# Substitutions in a minibinder against an ACT domain-containing protein

A methionine projecting from a helix is the landmark of this site on the target, an ACT domain-containing protein. The 83-residue starting binder rests its first helix on that methionine and pairs its first strand with a target strand. Every structure and verdict below comes from computation rather than measurement.

Target sequence: MENTVYAKLNQGIDSFLRVAMTLRRREVDIQSISMTVDNMNNSGIKLIVNEEKTSLDSVLNHMKKLHDIREITVERMRH

Starting binder: MIEDVTFSDRLLRVMKKILKTEHKGEKPAEKDLEEFLSIAKEEKPEEVVKIFEEQLRKMRESGGKITFKDVMKKFFEKVLALQ

Each candidate is built from the incumbent, the best design so far, and compared with it.

## F7I

Binder Phe7 lies against target Phe16 and shares a backbone hydrogen bond with target Ile33. The F7I variant's predicted binding is on par with the incumbent's, so Phe7 stays. Isoleucine keeps both interactions, suggesting that an aromatic ring is optional here.

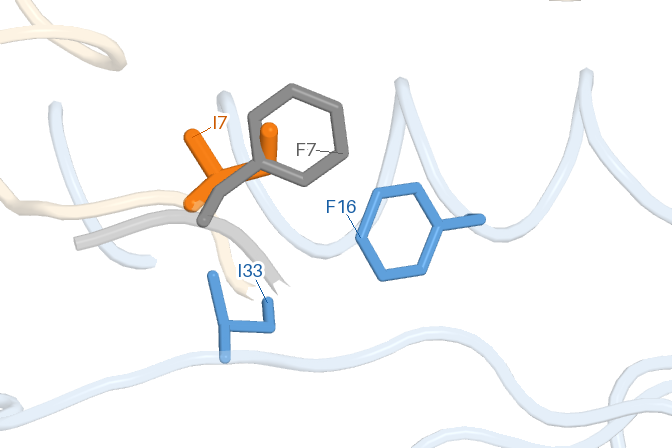
F7I beside target Phe16 and Ile33, with the old side chain gray, the new one orange and target residues blue. Only one of the repeated predictions is pictured each time, with dashes for its possible hydrogen bonds; the text goes by what most predictions agree on, which may be fewer bonds.

## E3K

Binder Glu3, in the first strand, has no lasting contact with the target. For E3K, the computed verdict is strongly favorable, making it the incumbent. Lys3 pairs its backbone with target Val37, and binder Leu12 gains contact with target Ile30. Reversing the charge may suit the neighborhood of target Asp38, although no salt bridge appears.

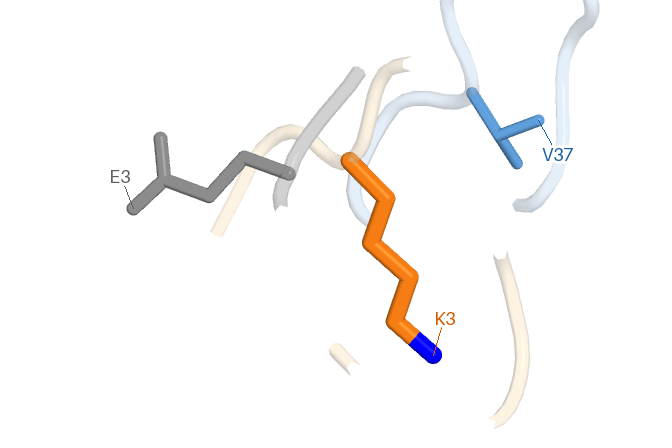
E3K with target Val37.

## M1L+T6Y

Binder Met1 makes a backbone hydrogen bond to target Asn39, while binder Thr6 hydrogen-bonds to target Ser34. The expected effect of M1L+T6Y is much weaker binding, and both are dropped. Leu1 only grazes the target, and Tyr6 leans on target Ser32 without the Ser34 bond. Binder Leu12 also leaves target Arg24 and Ile30. The lost hydrogen bonds may matter, but neither substitution is isolated.

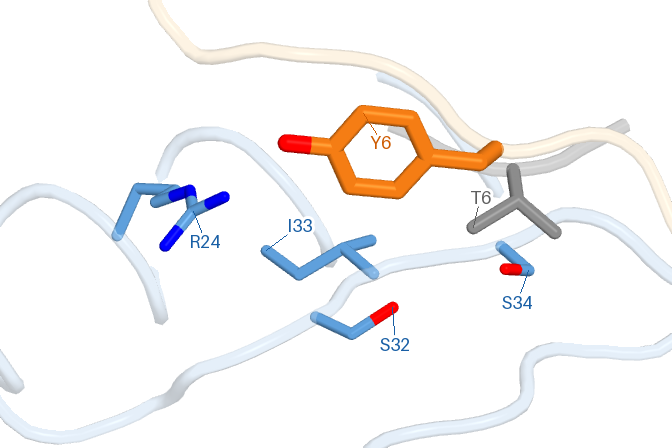
T6Y with target Arg24, Ser32, Ile33 and Ser34.

## T6R

This candidate changes only binder Thr6, the partner of target Ser34. T6R is predicted to be detrimental to binding, so threonine remains. Arg6 rests on target Ser32, close to target Lys46. Trading a hydrogen bond for charge repulsion plausibly explains the cost.

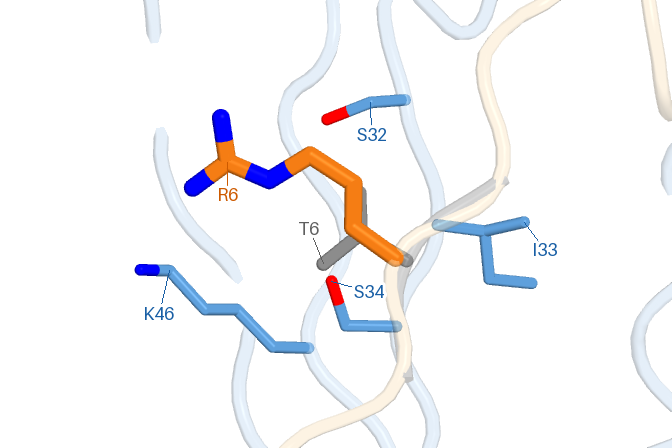
T6R with target Ser32, Ile33, Ser34 and Lys46.

## D4G

Binder Asp4 sits against target Thr36 along the paired strands. The D4G variant's modelled binding roughly matches that of the incumbent, which stands. Glycine merely brushes target Met35 and Thr36, so the aspartate side chain probably contributes little.

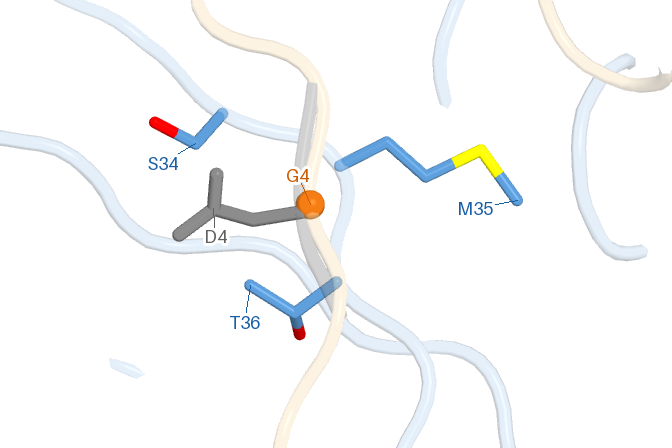
D4G with target Ser34, Met35 and Thr36.

## K69N

Binder Lys69, in the fourth helix, forms a salt bridge with target Asp14, touches target Leu17 and lies near target Arg18. The predicted verdict on K69N is unfavorable, and lysine is kept. The shorter, neutral asparagine hardly reaches Leu17. Losing the salt bridge apparently outweighs any relief from repulsion by Arg18.

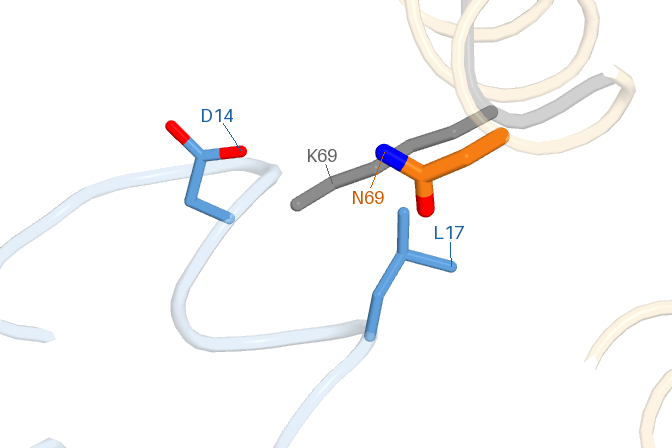
K69N with target Asp14 and Leu17.

## K3Y

Binder Lys3 is backbone-paired with target Val37. The computed effect of K3Y is far weaker binding, so it is set aside. Tyrosine keeps the hydrogen bond, though binder Leu12 loses target Ile30. Pairing alone therefore cannot explain lysine's advantage, and its charge may matter.

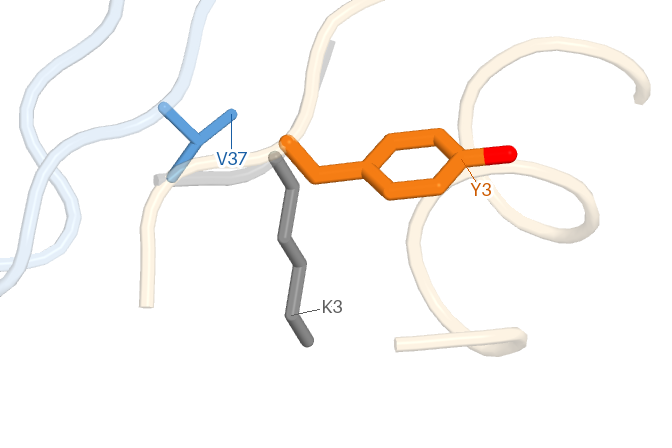
K3Y with target Val37.

## M1S

Binder Met1, in the terminal loop, has a backbone hydrogen bond to target Asn39. M1S is predicted to benefit binding and joins the incumbent. Serine makes the same bond, so the contacts leave the gain unexplained.

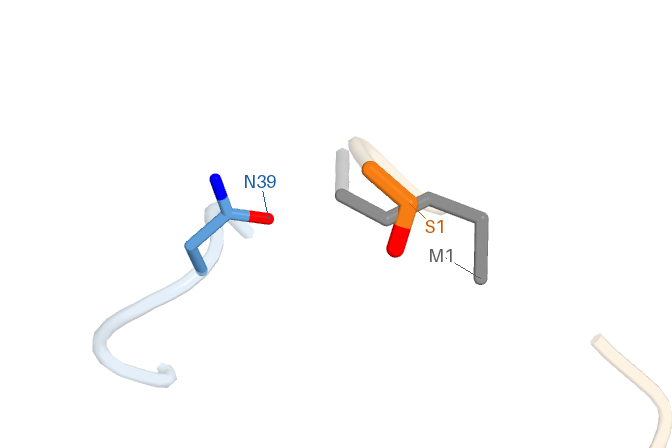
M1S with target Asn39.

## F7W

Binder Phe7 meets both the target's helix, at Phe16, and its strand, at Ile33. The F7W variant's predicted binding is far weaker than the incumbent's, and it is discarded. The binder can no longer be placed reliably on the target. Tryptophan may be too bulky for a space that accepts phenylalanine or isoleucine.

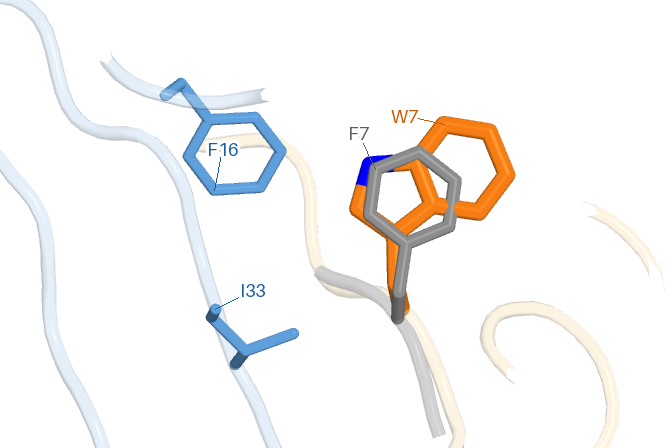
F7W with target Phe16 and Ile33.

## S8R

Binder Ser8 ends the first strand, just skimming target Gln31. For S8R, the computed verdict is strongly unfavorable, and serine stays. Arginine finds no stable partner, and the binder sits differently. A long cationic side chain may fit poorly where strand turns into helix.

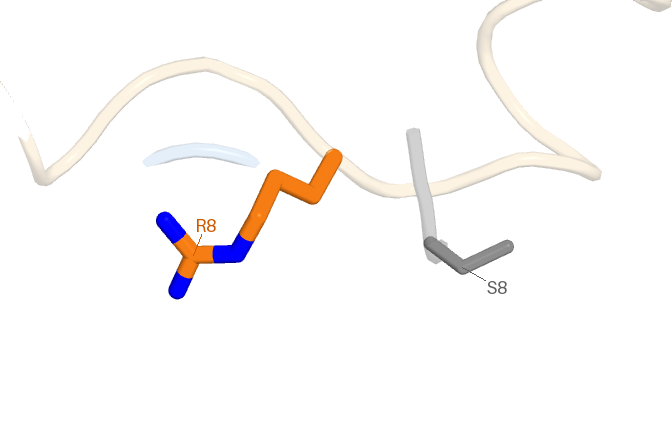
S8R, with the old binder overlaid on the new pose.

## D9G

Binder Asp9 begins the first helix and forms a salt bridge with target Arg24. The expected effect of D9G is stronger binding, and it is carried forward. Gly9 gives up the bridge but gains a backbone hydrogen bond with target Gln31. Glycine's flexibility probably lets the strand pairing extend further.

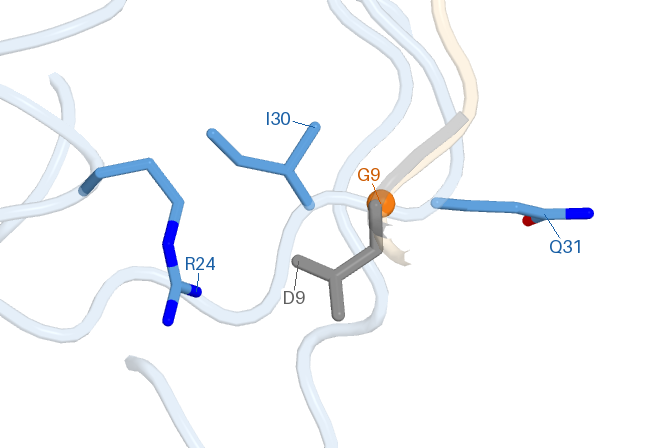
D9G with target Arg24, Ile30 and Gln31.

## K3S+L80E

Binder Lys3 pairs with the backbone of target Val37, while binder Leu80 presses on that valine from the fourth helix. K3S+L80E is predicted to be highly detrimental to binding, and neither is kept. Ser3 loses the pairing, and Glu80 scarcely meets Val37. Both a loosened strand and a charge beside a hydrophobic residue could contribute.

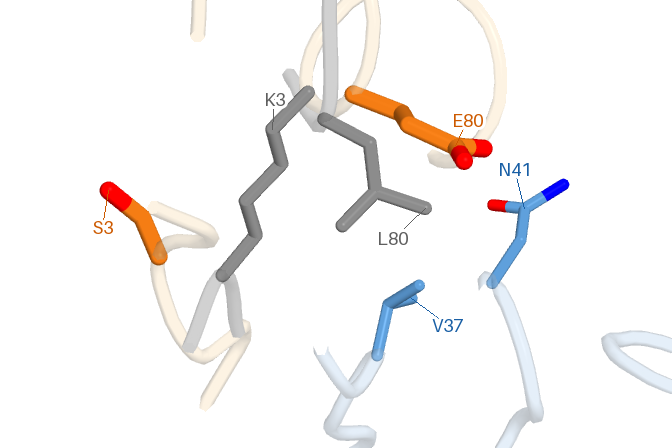
K3S+L80E with target Val37 and Asn41.

## K3Q

Here binder Lys3, the backbone partner of target Val37, changes alone. The K3Q variant's modelled binding is much weaker than the incumbent's, so lysine remains. Gln3 loses the hydrogen bond, and binder Asp4 leaves target Thr36. A long polar side chain without the charge seems insufficient.

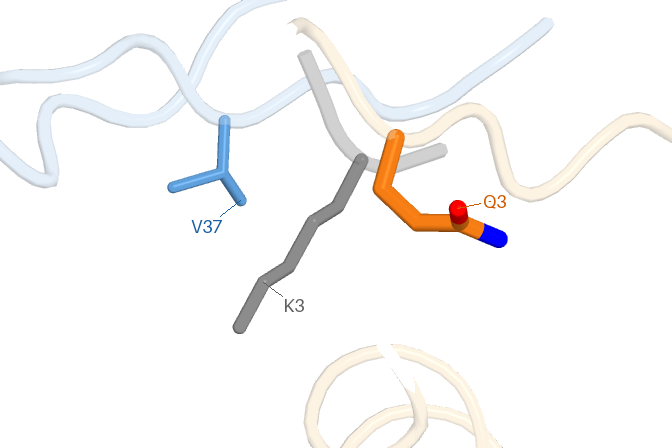
K3Q with target Val37.

## I2Y

Binder Ile2, just before the strand, rests on target Thr36. The predicted verdict on I2Y is neutral, leaving the incumbent unchanged. Tyrosine lies against target Asp38 instead, apparently an even exchange.

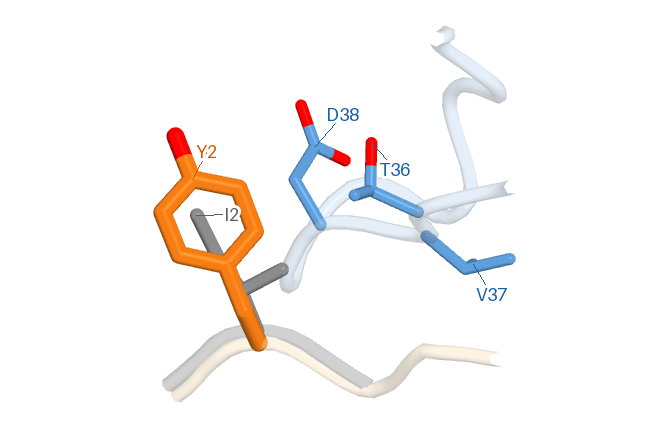
I2Y with target Thr36, Val37 and Asp38.

## E46P

Binder Glu46, in the third helix, makes no consistent target contact. With E46P, computed binding gets neither stronger nor weaker, and glutamate stays. Proline also remains off the interface, which probably explains the indifference despite its tendency to disrupt helices.

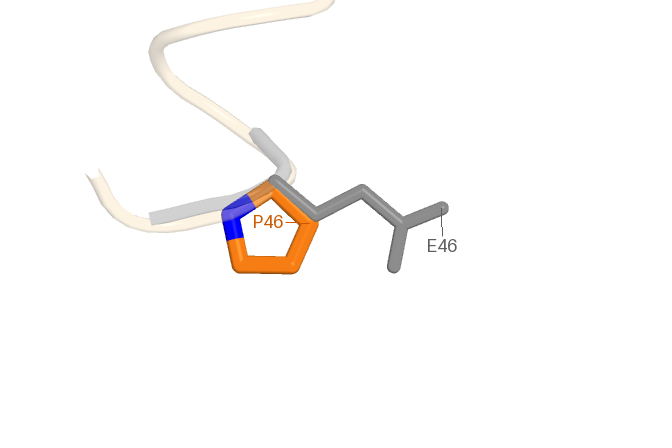
E46P, with no target residue near enough to draw.

## K3Y with Ser1 and Gly9 present

Binder Lys3 still pairs with target Val37 in an incumbent that now includes M1S and D9G. Applied here, K3Y is predicted to be very detrimental to binding and is again dropped. This time Tyr3 loses the backbone bond, and binder Asp4 loses target Thr36. As with glutamine, this end of the strand appears to loosen.

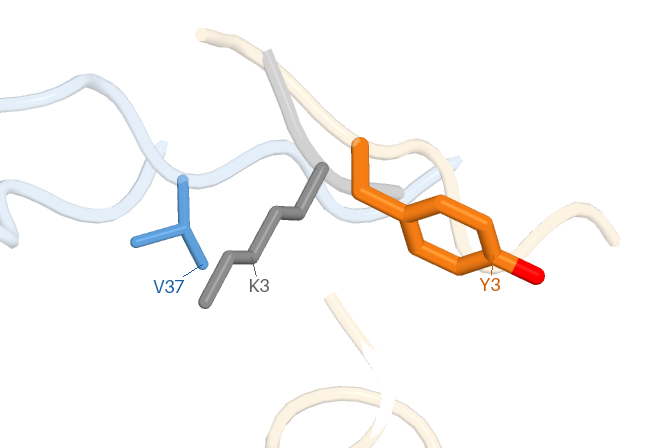
K3Y with target Val37.

## L12Y+F76I

Binder Leu12, in the first helix, touches the target's Met21, Arg24, Ile30 and Ile33. Binder Phe76, in the fourth, covers the target's Ile13, Phe16 and Met35. The L12Y+F76I variant's predicted binding is stronger, and it becomes the incumbent.

Tyr12 nestles against the target's Ala20, Ile30 and Ile33 and hydrogen-bonds to the Ala20 backbone, while Ile76 keeps phenylalanine's partners. Binder Lys16 gains a hydrogen bond to the backbone of target Leu23. The binder's Lys20 and His23 reach target Met21 as binder Met15 withdraws. Tyrosine's ring and hydroxyl may suit a hydrophobic patch with accessible backbone, but the credit belongs to the pair.

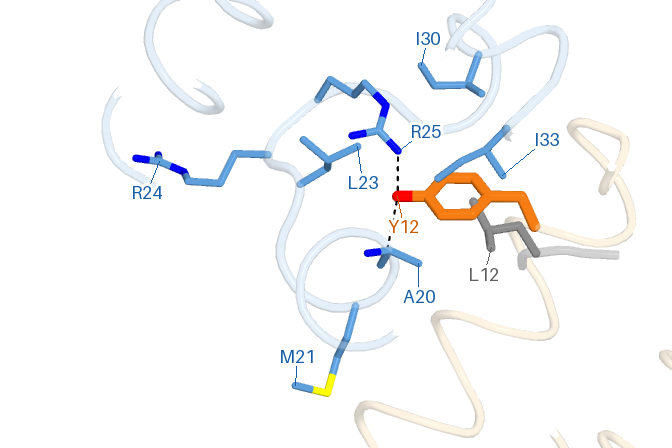
L12Y with nearby target residues including Ala20, Met21, Ile30 and Ile33.

## I2V

Binder Ile2 now lies against target Asp38. For I2V, the computed verdict is neutral, so isoleucine stays. Valine touches target Asp38 and Asn39 and pairs with the backbone of target Val37. The contacts do not explain why these additions bring no clear gain.

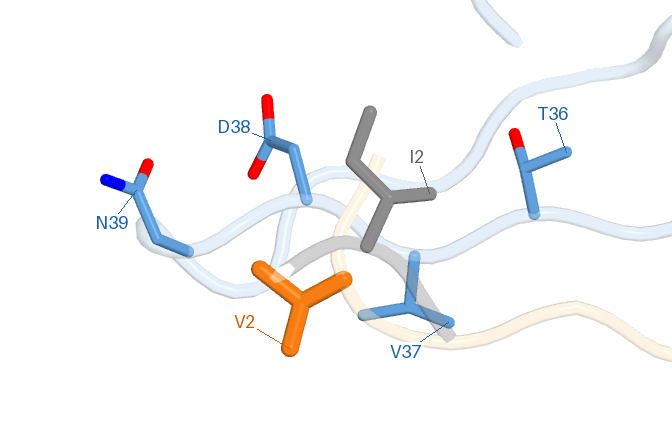
I2V with target Thr36, Val37, Asp38 and Asn39.

## K20D

Binder Lys20 leans on target Met21 from the first helix. K20D is expected to leave binding about the same and is not adopted. Aspartate hardly reaches Met21, while binder Lys69 regains target Leu17. The Lys20 contact is probably peripheral.

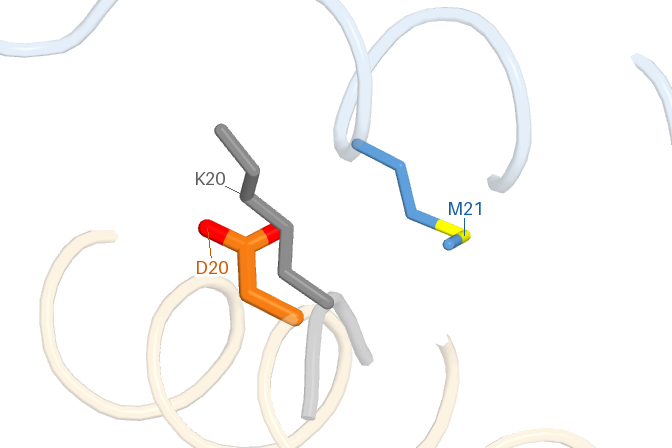
K20D with target Met21.

## The resulting design

The best design overall carries M1S+E3K+D9G+L12Y+F76I. It is predicted to bind far better than the starting binder, with a confidently modelled interface.

Final binder: SIKDVTFSGRLYRVMKKILKTEHKGEKPAEKDLEEFLSIAKEEKPEEVVKIFEEQLRKMRESGGKITFKDVMKKFIEKVLALQ

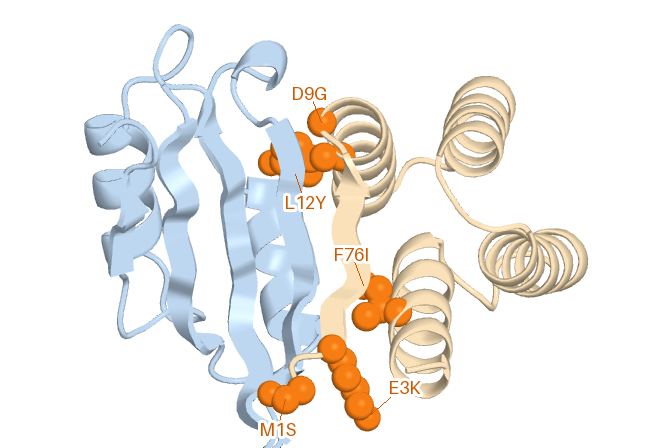
The whole final complex, with the target pale blue, the binder pale orange and side chains that differ from the start as orange spheres.

## What this target wants from a binder

The predictions favor extended backbone pairing, with the binder's Lys3, Val5, Phe7 and Gly9 bonded to the target's Val37, Met35, Ile33 and Gln31, respectively. Along that stretch they prefer lysine at binder position 3, threonine at 6 for its bond to target Ser34, phenylalanine or isoleucine at 7, and glycine at 9.

They also favor covering the neighboring hydrophobic surface. Binder Tyr12, assessed only together with Ile76, sits by target Ala20, and the first helix surrounds target Met21. From the fourth helix, the binder's nonpolar Met72, Ile76 and Leu80 cover the target's Leu17, Phe16 and Val37, while binder Lys73 forms a salt bridge with target Asp14.

Binder positions 2, 4, 20 and 46 tolerate the substitutions tried. The predictions argue against replacing binder Lys3, putting asparagine at 69, or introducing tryptophan at 7 or arginine at 6 or 8.